The target is a DUF1828 domain-containing protein from Dolosigranulum pigrum: MTDEIISIRKLENTSPHFTVYELLTDRLNHINDHIVIYKVVNNQGQSYLEDDGWTLNELKMYGIKISGSVSERIYELLADHHVYRGFEQDNLYTGICSEDEIGDEVTSLLDVISSIYKEFLE

The starting binder is a 125-residue nanobody: DVQLVESGGGLVQPGGSLRLSCAASGFTFSRYAMGWFRQAPGKEREFIGAIDAIGGSTYYADSEQGRFTISRDNSKNTLYLQMNSLRPEDTAVYYCAKDKRYYFWSTAEDEYAYWGQGTLVTVSS

The target site combines strands bearing Phe18, Tyr48, Tyr84 and Tyr93 with loops bearing His17, Phe87 and Glu88. Numbering runs sequentially along each chain, without an antibody scheme. All structures and binding outcomes here are computed, not measured.

Candidate 1 makes W105Y and T107S in the binder's CDR3 loop. Trp105 rests on target Pro16 and His17, while Thr107 grazes Pro16. If built, would it bind better than the start?

Result: Most likely, by prediction, and it becomes the running best. Binder Tyr105, Ser107 and Tyr59 gather around His17 as Phe104 leaves it. Ser107 also hydrogen-bonds to this histidine, which may explain the gain.

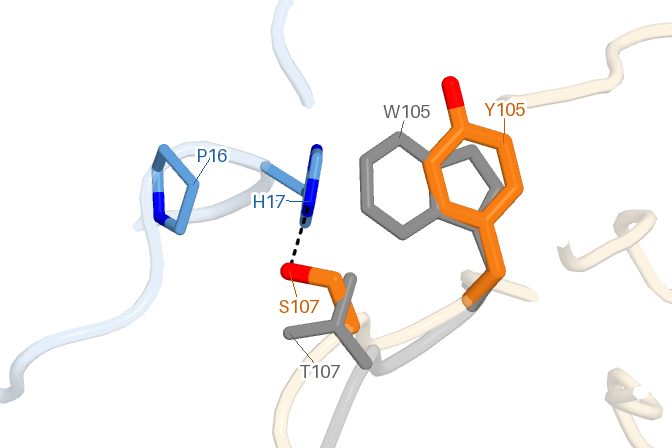
W105Y and T107S beside target Pro16 and His17, with old side chains gray, new ones orange and target residues blue. Here and below, any dashes link polar atoms that lie close in one sampled model; a bond that most other predictions lack is treated as absent in the text.

Candidate 2 makes S107T and A113G in CDR3. Ser107 hydrogen-bonds to target His17, and Ala113 brushes Glu88. Does the pair weaken the interaction?

Result: Yes, predicted binding weakens. Thr107 touches His17 without the hydrogen bond, perhaps because its extra methyl turns the hydroxyl away.

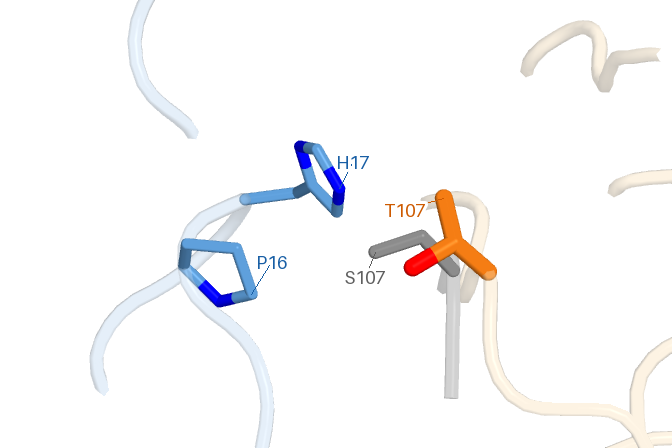
S107T near target Pro16 and His17.

Candidate 3 combines G26R in CDR1 with Y105D. Gly26 skims target Phe87, and Tyr105 lies against His17. Would you keep it or drop it?

Result: Drop it; predicted binding suffers badly. No reliable bound arrangement emerges, so new contacts are unknown. Replacing a ring with a small charged group may remove useful packing.

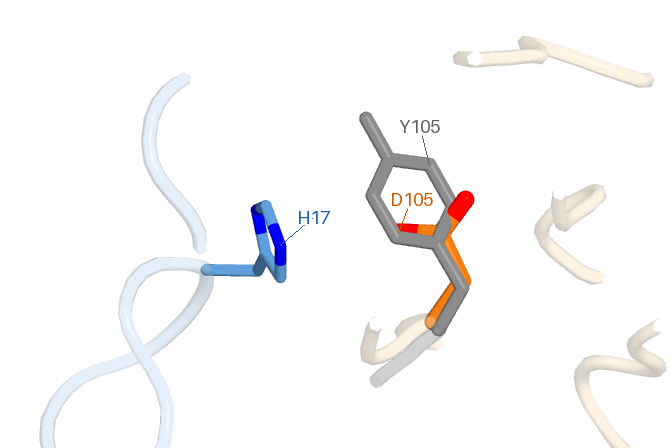
Y105D beside target His17.

Candidate 4 makes Y103V and Y114N in CDR3. Tyr103 contacts target Tyr48, Tyr93, Gly95 and Ile96 and hydrogen-bonds to the Thr94 backbone; Tyr114 touches Glu88. What binding is expected relative to the running best?

Result: Likely much impaired, with the binder's placement uncertain. Valine lacks tyrosine's reach and hydroxyl, a plausible cause, though Y114N may contribute.

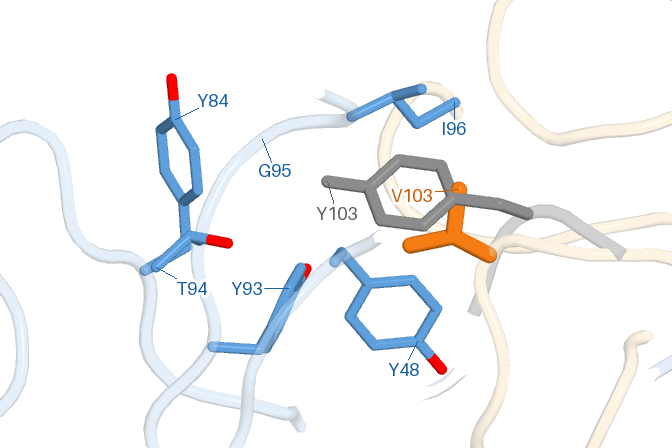
Y103V among target Tyr48, Tyr93, Thr94 and Ile96.

Candidate 5 carries A33G in CDR1, plus K98Y and Y102N in CDR3. Ala33 has no stable target contact, Lys98 forms a salt bridge with target Glu88, and Tyr102 meets target Tyr48, Gly86, Asn91 and Tyr93. Do these changes raise, lower or preserve binding?

Result: They raise predicted binding, and all three carry forward. Tyr98 lies against Phe87 and Glu88, hydrogen-bonding to the latter. Asn102 still touches both tyrosines and hydrogen-bonds to Asn91 and, through its backbone, Tyr48. Binder Arg31 gains target Tyr93, while Tyr114 loses Glu88. The new packing and hydrogen bonds may outweigh the salt bridge, but no change is isolated.

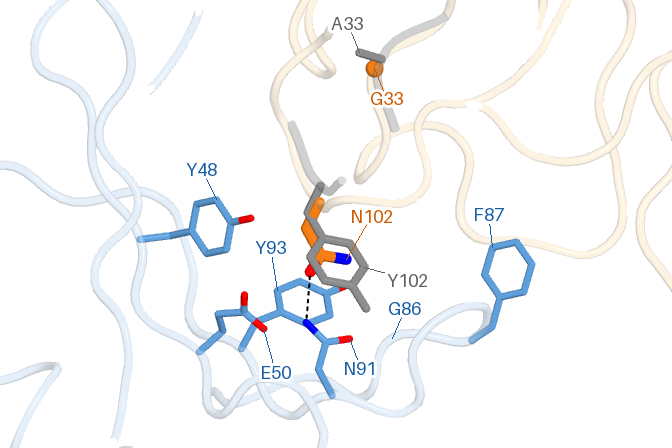
Y102N and A33G with target Tyr48, Asn91 and Tyr93.

Candidate 6 pairs S57G in CDR2 with N102Y. Ser57 grazes target Gln44, and Asn102 hydrogen-bonds to Tyr48 and Asn91. If made, would it beat the running best?

Result: Probably not; it is predicted to fall far short. Tyr102 regains its earlier packing but lacks both hydrogen bonds, and binder Tyr32 loses its bond to the target Phe87 backbone. The bulkier ring may disturb how the loops sit.

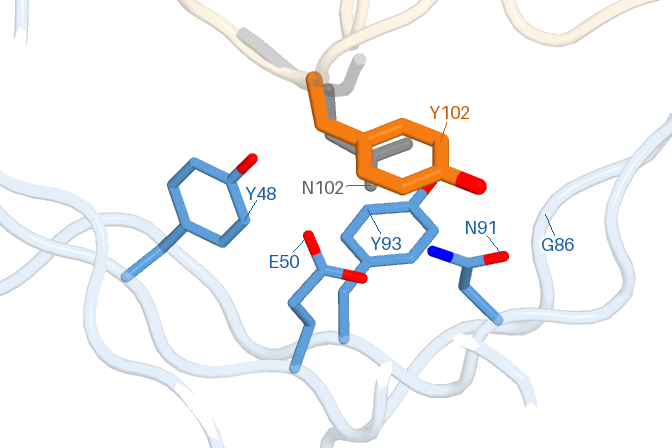
N102Y among target Tyr48, Gly86, Asn91 and Tyr93.

Candidate 7 makes Y98F, Y105N and S107H. Tyr98 engages target Phe87 and Glu88, while Tyr105 and Ser107 hold His17. Do these changes loosen the interaction?

Result: Yes, greatly, according to the prediction, which gives no dependable complex. Removing the hydroxyls at 98 and 107 and the ring at 105 may undermine contact with two target loops at once.

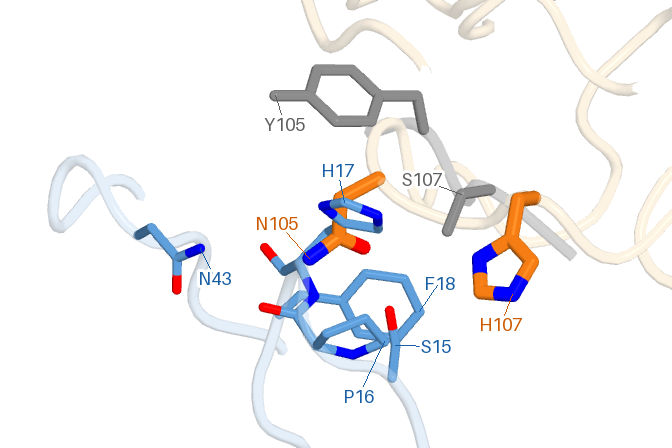
Y105N and S107H near target Pro16, His17 and Phe18, overlaid on the earlier design's pose.

Candidate 8 spans all three CDRs with R31K, D52E and S106Y. Arg31 lies against target Tyr84 and Tyr93; Asp52 and Ser106 just reach target Gln46 and His17, respectively. Keep it or drop it?

Result: Drop it; modelled binding is far poorer, with no trustworthy contacts to explain why. Lysine keeps the charge but lacks arginine's flat guanidinium group, which may suit those rings.

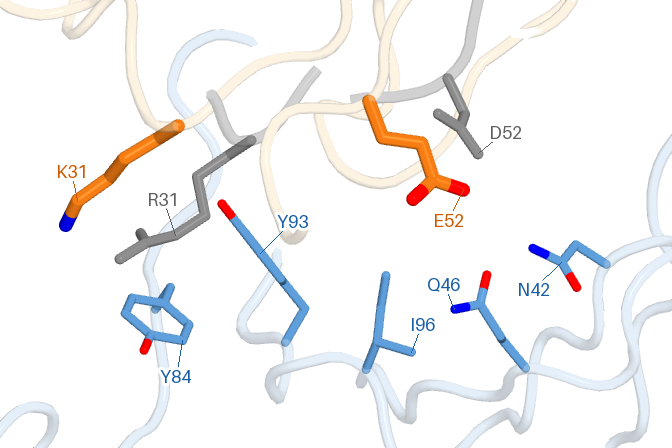
R31K and D52E with target Gln46, Tyr84 and Tyr93.

Candidate 9 makes R31W, Y32R and N102F. Arg31 touches target Tyr84 and Tyr93, Tyr32 hydrogen-bonds to the target Phe87 backbone, and Asn102 to Tyr48 and Asn91. How is binding expected to compare with the running best?

Result: Likely far worse, with no settled placement. Phenylalanine cannot supply asparagine's side-chain hydrogen bond, and two added rings near Tyr93 may crowd the interface.

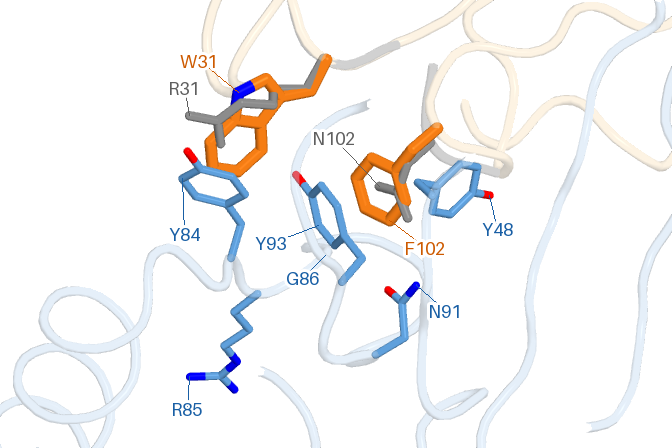
N102F and R31W near target Tyr48, Tyr84, Asn91 and Tyr93, overlaid on the earlier design's pose.

Consider candidate 10, with A113G and Y114L. Ala113 now rests on target Glu88, while Tyr114 has no lasting target contact. Does binding rise, fall or hold?

Result: It is predicted to rise, making this the running best. Gly113 has no consistent partner and Leu114 only brushes target Phe87, so these contacts do not explain the gain. A113G also appears in candidate 2, hinting that S107T is the liability there.

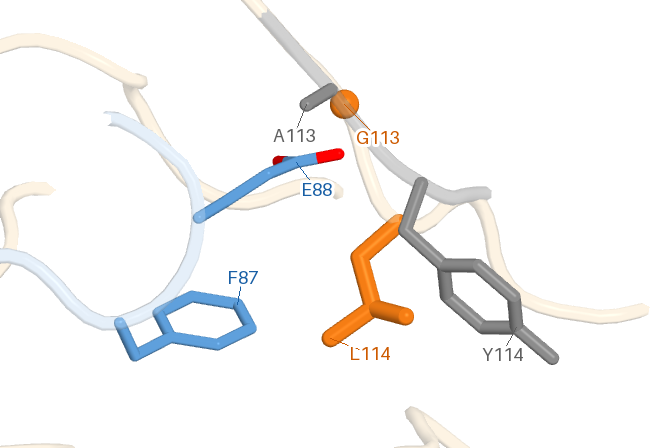
A113G and Y114L beside target Phe87 and Glu88.

Candidate 11 makes N102Y and Y105W. Asn102 hydrogen-bonds to target Tyr48 and Asn91, and Tyr105 leans on His17. Once built, would it outdo the running best?

Result: Probably not; computed binding is far weaker. Both new rings touch the target, but the hydrogen bonds from 102 and binder Tyr32 vanish, and binder Phe104 leaves target Phe18. The resemblance to candidate 6 points toward Tyr102.

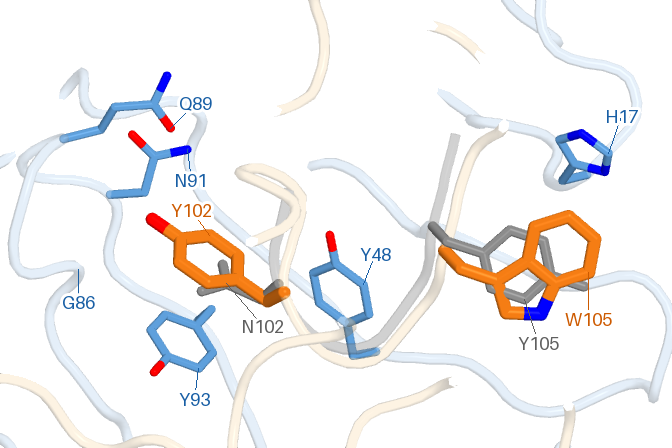
N102Y and Y105W with target His17, Tyr48, Asn91 and Tyr93.

Candidate 12 carries R31D, Y98K and N102Y. Arg31 now hydrogen-bonds to target Tyr84, Tyr98 to Glu88, and Asn102 to Tyr48 and Asn91. Does this set weaken the interaction?

Result: Yes, sharply, in the prediction. The binder shifts: Lys98 finds no stable partner, Tyr102 moves to target Glu88 and Gln89, and binder Val2, Phe27 and Tyr32 lose contacts with Phe87. Binder Asp31 and Thr28 gain hydrogen bonds to that loop, but Asp31 sits near Glu88, where like charges probably repel.

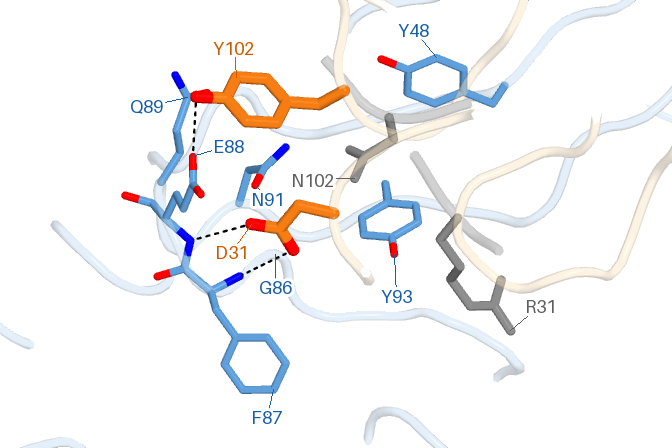
N102Y and R31D near target Phe87, Glu88 and Gln89.

Candidate 13 makes R31P, R101N and N102Y. Arg31 and Asn102 both touch target Tyr93, while Arg101 lies on target Phe18 and forms a salt bridge with Glu50. Would you keep it?

Result: Drop it; expected binding suffers greatly. Pro31 scarcely reaches Tyr93, and Asn101 retains Phe18 but loses the salt bridge. Hydrogen bonds from the Asn101 backbone to target Tyr48 and from Tyr102 to Asn91 apparently cannot compensate, and binder Tyr32 again loses its bond.

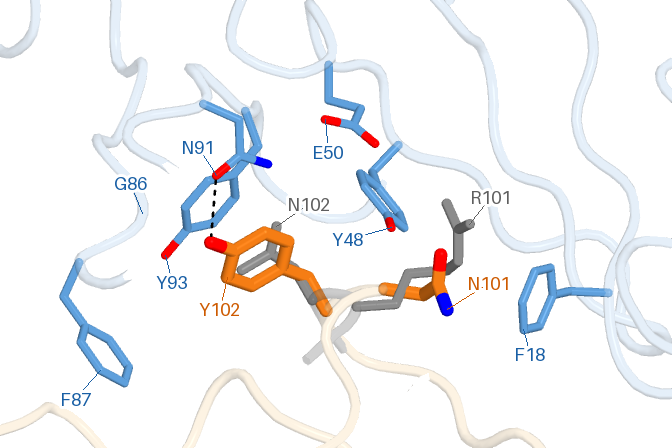
N102Y and R101N with target Phe18, Tyr48, Glu50 and Asn91.

Candidate 14 makes R101D and F104A in CDR3. Arg101 pairs with target Glu50, and Phe104 nestles among target Phe18, Val40, Val41, Asn42, Gln46 and Tyr48. What is the expected effect on binding?

Result: Likely severe impairment, with no convincing bound structure. Aspartate may repel Glu50, and alanine would probably leave the phenylalanine's niche unfilled.

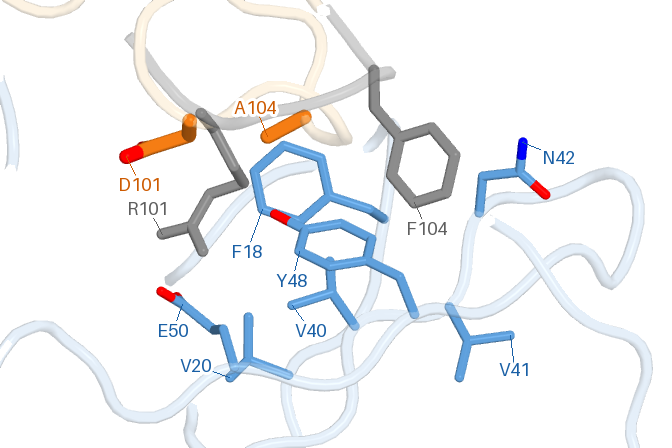
F104A and R101D near target Phe18, Val40, Tyr48 and Glu50, overlaid on the earlier design's pose.

Consider candidate 15, with R31P and E111K. Arg31 engages target Tyr84 and Tyr93, while Glu111 in CDR3 has no regular target partner. Is binding raised, lowered or preserved?

Result: Predicted binding is greatly lowered, and the binder cannot be placed reliably. Proline would forfeit arginine's contacts and could distort CDR1, though the charge reversal may also matter.

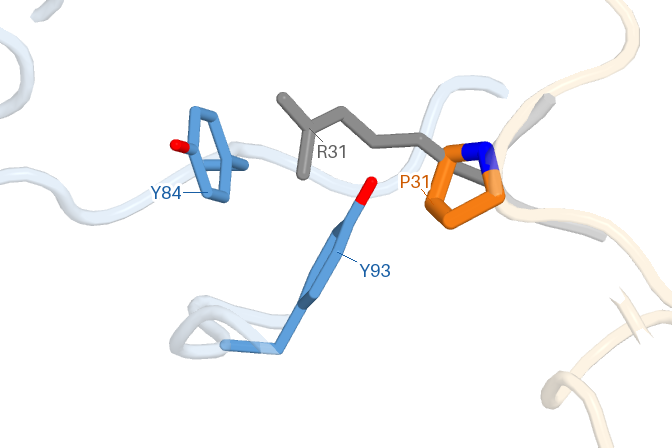
R31P beside target Tyr84 and Tyr93, overlaid on the earlier design's pose.

The overall best is candidate 10, carrying A33G, K98Y, Y102N, W105Y, T107S, A113G and Y114L. Its interface is confidently modelled, and it is predicted to bind far better than the start.

Its sequence is: DVQLVESGGGLVQPGGSLRLSCAASGFTFSRYGMGWFRQAPGKEREFIGAIDAIGGSTYYADSEQGRFTISRDNSKNTLYLQMNSLRPEDTAVYYCAYDKRNYFYSSAEDEYGLWGQGTLVTVSS

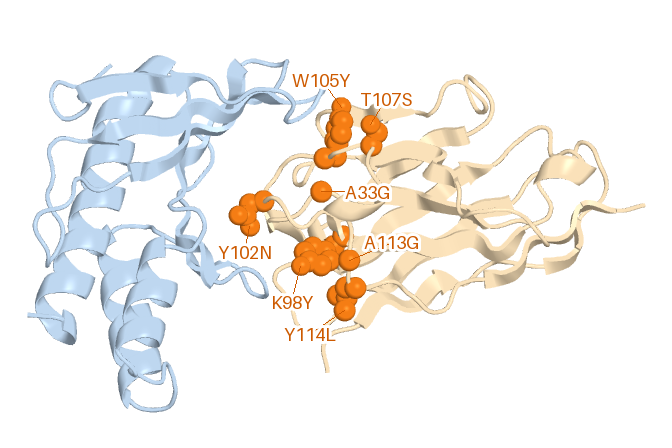
The final complex, with the target pale blue, the binder pale orange and side chains that differ from the start as orange spheres.

Against this target, the predictions favor a CDR3 that mixes rings with well-placed polar groups. Binder Tyr103 and Phe104 cover the strands around target Tyr48, positively charged Arg101 meets Glu50, and compact Asn102 hydrogen-bonds to Tyr48 and Asn91. Around this core, they favor tyrosines at 32 and 98 for the target's Phe87–Glu88 loop, arginine at 31 for Tyr84 and Tyr93, and tyrosine at 105 with serine at 107 for His17.

They disfavor bulky rings at 102, small replacements at 103 to 105, proline at 31, and acidic side chains facing target Glu50 or Glu88. Because every candidate combines changes, each single-position preference remains an inference.